# Fitting a nanobody to a DNA glycosylase

How do you grip a surface where a tryptophan and prolines lie among acidic and basic side chains? The rings offer nonpolar contact, but any charge covered along the way needs a partner to replace the water it loses. That was the problem posed by this site on DNA-3-methyladenine glycosylase II from Alcaligenaceae.

The target: MSTLGGKLTYWDDAVEHLKANDRILNKLIAKYEGEFFPVSSHEAFTTLARSLISVQSSAARASQTWRDLVRYCGKRPTVQCVSVRTIEQLMEIGIARRKATNLIDLAKHFEAKTVNPEKWSKMSDQEVINDLCQIRGIGSWTAQMFLIFNLHRPNVLPLEDARLLKAVSMHYFGGEPVSRYEIRELADNWEPWQTVATWYMWRSLADGSIE

The starting nanobody: DVQLVESGGGLVQAGGSLRLSCAASGFIEGPFYEYWGRQAPGKGREWVSGITLETGKTAYASSVKGRFTISRDNAKNTLYLQMNNLKPEDTALYYCVKYARSSSGGVGGGGAVAYWGQGTQVTVSS

Co-folded model of the target and the binder:
């Protein structure tokens, strides 16, 4: 059983599959032996709210905006705290109109259960992405990151992610540009562990050894 | 609590065939991947073959490709492994694993729940 900060439940099975079915991942897994994508647990509303606040903001400004919202709510912002506010009330504490609109839309989707985390275990990755994309300000890339980092869905292939594209180009195509078709054909060999493969692609860029 | 039960193992002469089955004792919600593994005496576990449920795509270890066929009866929720042209080196305990999406949405469970069978022995005599 996984614990926070530990290995994902499926990690070892995914690694064994990827090693057997992809020569590059076999090499990368050996290179980063002992490393893994750690289990994390983040409340869904909070994560999505922070994402909406962070759009086109510095980390410092986003953190300050979040702290101001916490003070305004008196504690960690909840669906109830946000859904009862007007756009104007949120703007009074320094939140831009677009972000205030998006935050209230998020809270109303949760309150009305048109976005309902309790149903996600019965839904495919694409169905959850479609659910999340109903929220103003949340697109497919953000939804895919949520699947990876919050839900730990094992088979997510974020084709809009520039880091994934760069790593695939470097490892498999000699630095040449790659089409979405080429990546999908390659990633068929990664199924059902495309999330773990994506993590190794990201990891390979972080140490600066492969650019 | 759901248990997986393998059957179809046994003693067979080299060149022979066996068909393994893996059934679940109850309902598994949100299945997405199922596979066969094996463990020979004194060796570690080896992935043999898997099937991705949403796509129907199959994959095989190089040591069994062309000889083994994985399949699934969706109505019965039963996984099969047809093993042909068996060799003494295929002797092992064969077990099935079924993955389902976590009911908690991944929190604390790592996004998936795995169900493991106890295994069925396959012994290939020369």

Numbering runs sequentially along each chain, without an antibody scheme, and edits always belong to the binder. Every structure was computed, and every verdict on binding was a prediction drawn from scoring a modelled interface, with nothing measured.

## Round 1

We begin with F32N+V97K+G109F. In CDR1, F32 lay against target P154, P192 and W193. In CDR3, V97 grazed target D13, and the G109 backbone hydrogen-bonded to target T9.

The modelled interaction got far weaker, and the starting design stayed. No reliable pose emerged, so losing the aromatic contact and crowding the loop are only possible explanations.

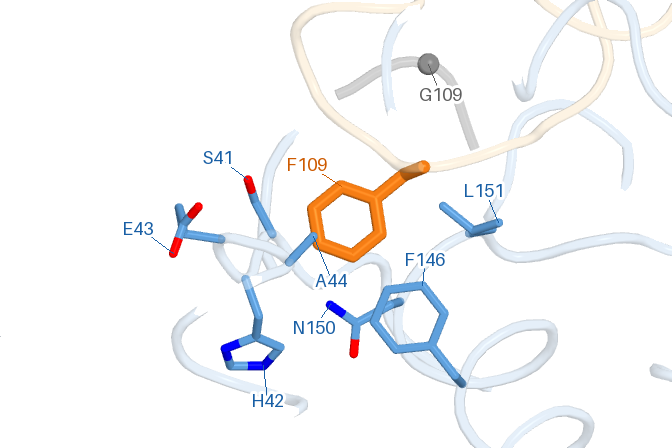
G109F, overlaid on the earlier pose near target H42, N150 and L151, with the old residue gray, the new orange and the target blue. Dashes in these pictures mark polar contacts in a single prediction; the description keeps to bonds found in a majority of the models.

## Round 2

V107K+G110P changed CDR3, where V107 had no lasting partner and G110 brushed target L8, T9, Y10 and H152.

The pair was predicted to improve binding and became the best design so far. K107 found no lasting partner either, but P110 met target S2 and V39 and hydrogen-bonded through its backbone to target T9. Proline may have steadied the loop, although this round did not separate the edits.

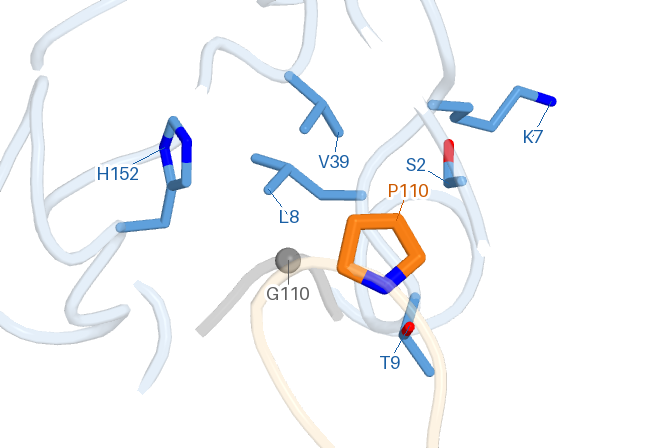
G110P beside target S2, T9 and V39.

## Round 3

Next came F32Y+Y33F+E54L. F32 touched target P154, Y33 covered target P192 and W193, and E54 in CDR2 rested on target S124, near the like charge of target D125.

This variant was predicted to bind far more weakly and was dropped. It could not be placed reliably, leaving open whether the rearranged hydroxyls or the leucine mattered.

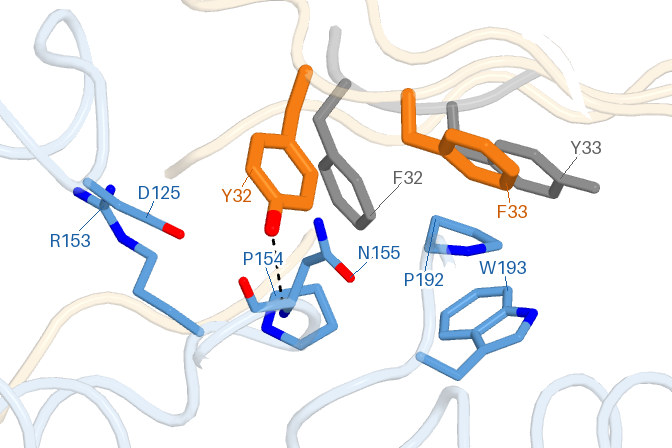
F32Y+Y33F near target P154, P192 and W193.

## Round 4

G30N+P110S replaced a CDR1 glycine that skimmed target S121 and the proline lying against target S2, T9 and V39.

Predicted binding was about the same, so the round 2 design stayed. In a shifted pose, N30 and binder R101 hydrogen-bonded to the target's S121 backbone, and S110 to target T9. Binder E29 and E54 lost packing contacts, which perhaps offset those gains.

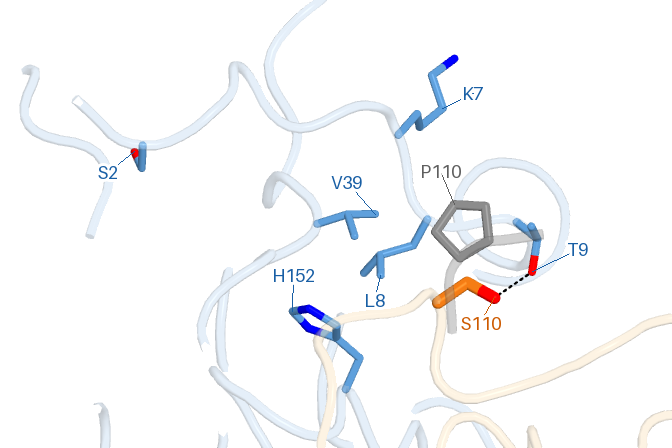
P110S near target S2, T9 and V39.

## Round 5

E29S+T55S+P110D involved all three loops. E29 formed a salt bridge with target K122, T55 grazed target E191, and P110 held target T9 through its backbone.

The modelled interaction was essentially unchanged, and the edits were not kept. S29 lost the salt bridge and S55 stayed peripheral, while D110 hydrogen-bonded to target S2 and T9. New CDR3 backbone bonds to target S41 and N150 may also have compensated.

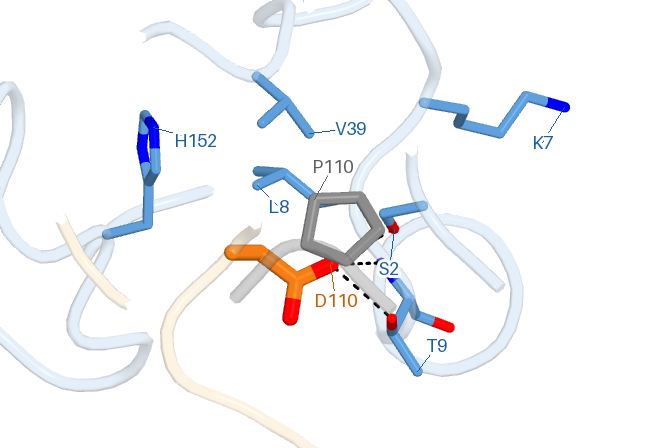
P110D among target S2, L8, T9 and H152.

## Round 6

Now consider Y99S+R101P in CDR3. Y99 lay against target Y10 and W193 and hydrogen-bonded to target D13. R101 touched target S121, close to the positive target R153.

The edits were predicted to destabilize the complex greatly and were discarded. The nanobody adopted a different pose, with S99 and P101 scarcely reaching target P38 and H42. Losing both large side chains probably cost more than any relief of charge repulsion returned.

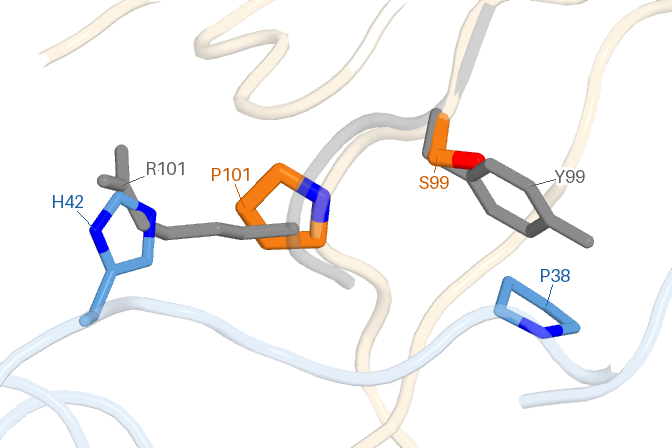
Y99S+R101P near target P38 and H42, with the old binder overlaid on the new pose.

## Round 7

T55S+K57Y+P110S altered the light contact with target E191, a CDR2 salt bridge to target D188, and the proline beside target T9.

By the score, this was far inferior to the round 2 design, which remained. Yet in the shifted pose S55 hydrogen-bonded to target E191, Y57 did so to target N189, and S110 touched target T9. Both serines had appeared in neutral variants, so suspicion falls on losing the lysine's charge.

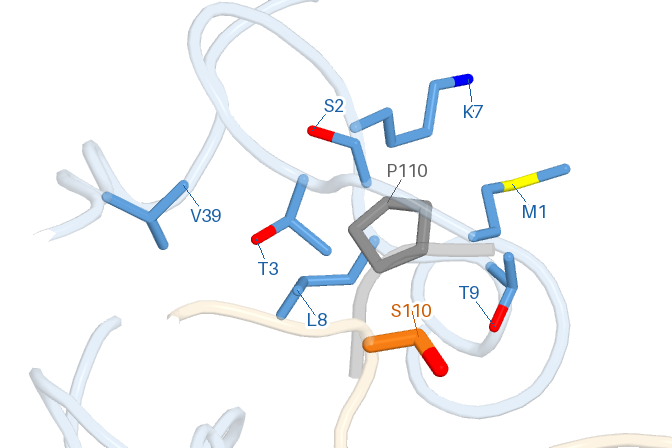
P110S alongside target S2, L8 and T9.

## Round 8

Y33V+Y35N+A112T shrank two CDR1 residues and enlarged one in CDR3. Y33 covered target P192 and W193, Y35 hydrogen-bonded to target D13, and the A112 backbone bonded to target T9.

The modelled interaction got stronger, making this the best design so far. V33 and N35 kept their predecessors' partners, while T112 nestled against target Y10 and H152. The pose shifted, costing P110 its bonds to target T9 but bringing binder F32, W47 and T52 against target W193, E16 and P192, respectively. Smaller side chains may have let this face settle closer.

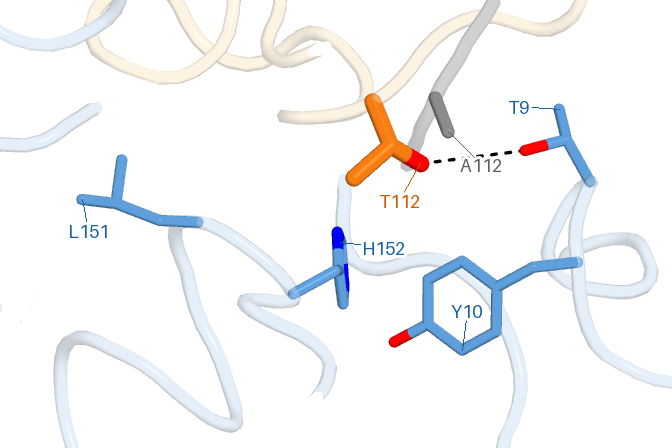
A112T beside target T9, Y10 and H152.

## Round 9

T52L+G108L introduced two leucines. T52 in CDR2 rested on target P192, and G108 in CDR3 skimmed target S41, H42 and E43.

The pair was predicted to impair binding severely and was left behind. L52 still reached target P192, but L108 had no stable partner, and binder F32, K57 and G106 lost contacts with target W193, D188 and A44. The added bulk seems to have disturbed its surroundings.

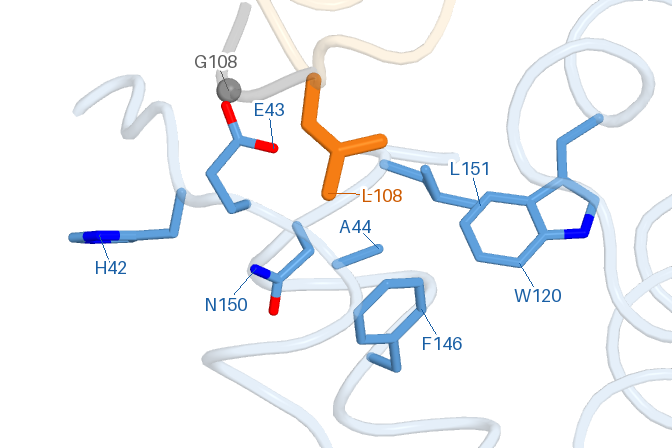
G108L near target H42, E43 and A44.

## Round 10

T52R+Y99F put a charge where threonine met target P192 and removed the hydroxyl from the tyrosine bonded to target D13.

Predicted binding became far weaker, so the round 8 design stood. There was no trustworthy pose to inspect. Either the missing hydrogen bond or an arginine crowded against proline could have been responsible.

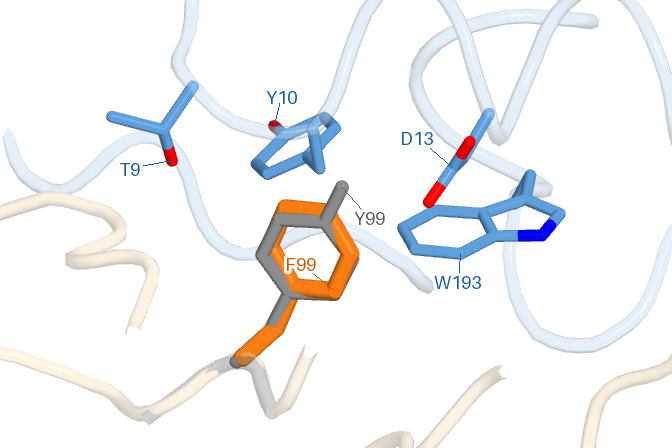
Y99F, overlaid on the earlier pose near target Y10, D13 and W193.

## Round 11

N35Y+P110G+T112A restored three starting residues. N35 hydrogen-bonded to target D13, P110 now only brushed target V39 and H152, and T112 touched target Y10 and H152.

The combination was far inferior by the score and was set aside, with no dependable pose. All three residues had been tolerated originally, which suggests that their value depended on their neighbours.

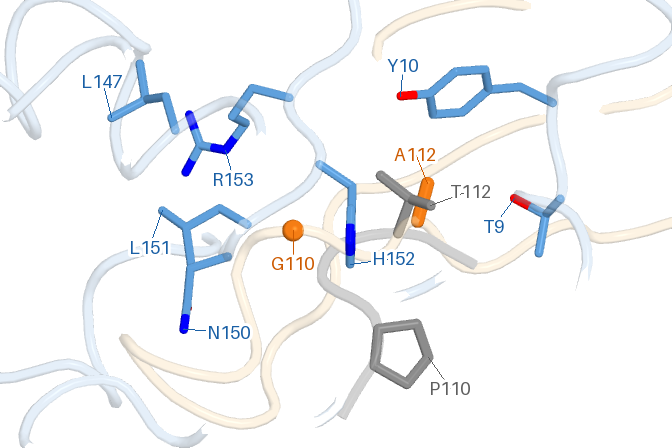
P110G+T112A, overlaid on the earlier pose near target T9, Y10 and H152.

## Round 12

V33Y+N35Y+K107V restored a different trio. V33 touched target P192 and W193, N35 engaged target D13, and K107 grazed target E43 and E118.

The variant was predicted to bind far more weakly and was not kept. Its placement was uncertain. Both tyrosines had previously accompanied A112, so perhaps they fitted poorly in the arrangement adopted with T112.

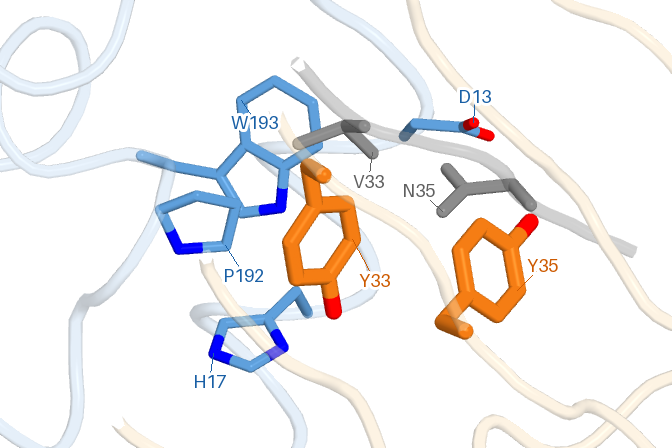
V33Y+N35Y near target D13, H17, P192 and W193.

## Round 13

A59T+G108L+T112W enlarged three residues. A59 in CDR2 lightly touched target H17 and N21, G108 skirted target S41 to E43, and T112 sat against target Y10 and H152.

The modelled interaction weakened sharply, and the best design so far was unchanged. Crowding is plausible, particularly as G108L also featured in round 9, but no reliable pose was available to show it.

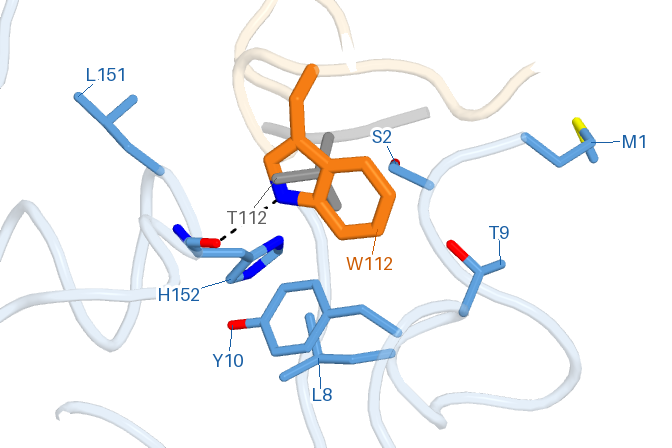
T112W near target T9, Y10 and H152.

## Round 14

In E29P+R101V+G106S, each old residue had a polar link: E29 a salt bridge to target K122, R101 a hydrogen bond to the target's S121 backbone, and G106 a backbone bond to target A44.

These edits were predicted to impair binding and were dropped. S106 kept its bond and added contact with target P117 and W120. V101 touched target S121 and R153 without hydrogen bonding, and P29 had no steady partner. The lost polar links probably outweighed the new packing.

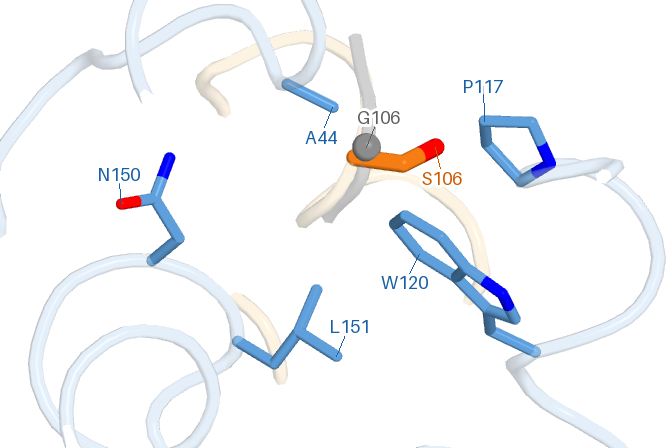
G106S beside target A44, P117 and W120.

## Round 15

E29R+Y99M reversed the charge paired with target K122 and replaced the tyrosine contacting target T9, Y10 and D13.

The pair was predicted to destabilize the complex greatly and was rejected. No pose was convincing, though repulsion from the lysine and loss of the tyrosine's ring and hydroxyl are both reasonable suspects.

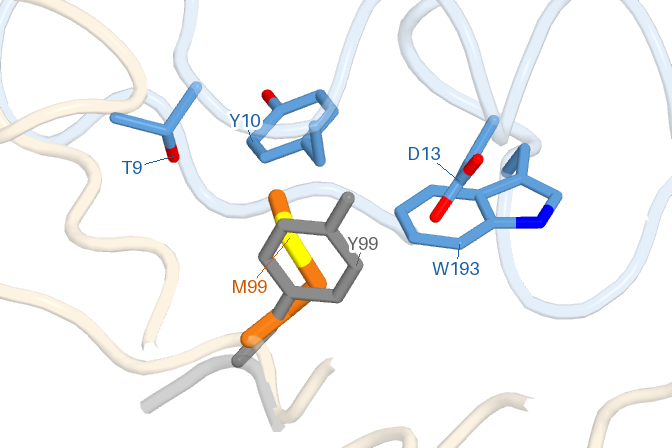
Y99M, overlaid on the earlier pose near target T9, Y10 and D13.

## What this target wants

The overall best came from round 8, carried Y33V+Y35N+V107K+G110P+A112T, and was predicted to bind far more tightly than the start.

Its sequence: DVQLVESGGGLVQAGGSLRLSCAASGFIEGPFVENWGRQAPGKGREWVSGITLETGKTAYASSVKGRFTISRDNAKNTLYLQMNNLKPEDTALYYCVKYARSSSGGKGGPGTVAYWGQGTQVTVSS

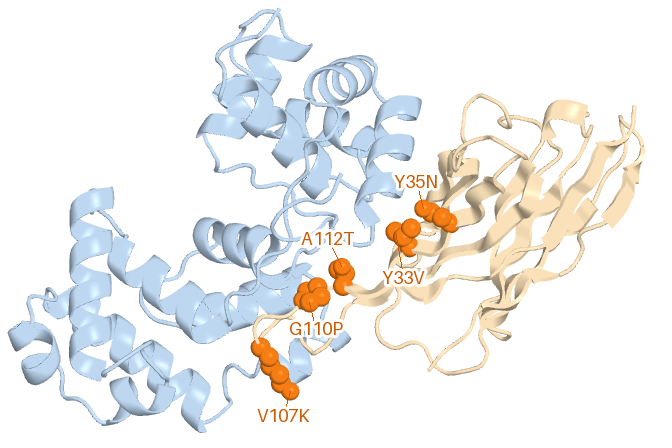
The final complex, with the target pale blue, the binder pale orange and side chains that differ from the start as orange spheres.

So what should you take away? The predictions favored nonpolar contact over target P154, P192 and W193, supplied by aromatic F32 and compact V33 and T52. They favored hydrogen-bond donors for target D13, namely N35 and Y99, with that tyrosine's ring and a modest T112 against target Y10. Framework W47 covered target E16 and H17.

Around that core, the favored design placed acidic E29 by target K122, basic K57 by target D188, and R101 and G106 against the target's backbone. Binder position 110 accepted proline, serine or aspartate in suitable company.

The predictions argued against replacing Y99 or K57, adding bulk at 52, 108 or 112, and restoring the CDR1 tyrosines in the final design. Because edits always came in groups, each of those warnings remains an inference about the individual residue.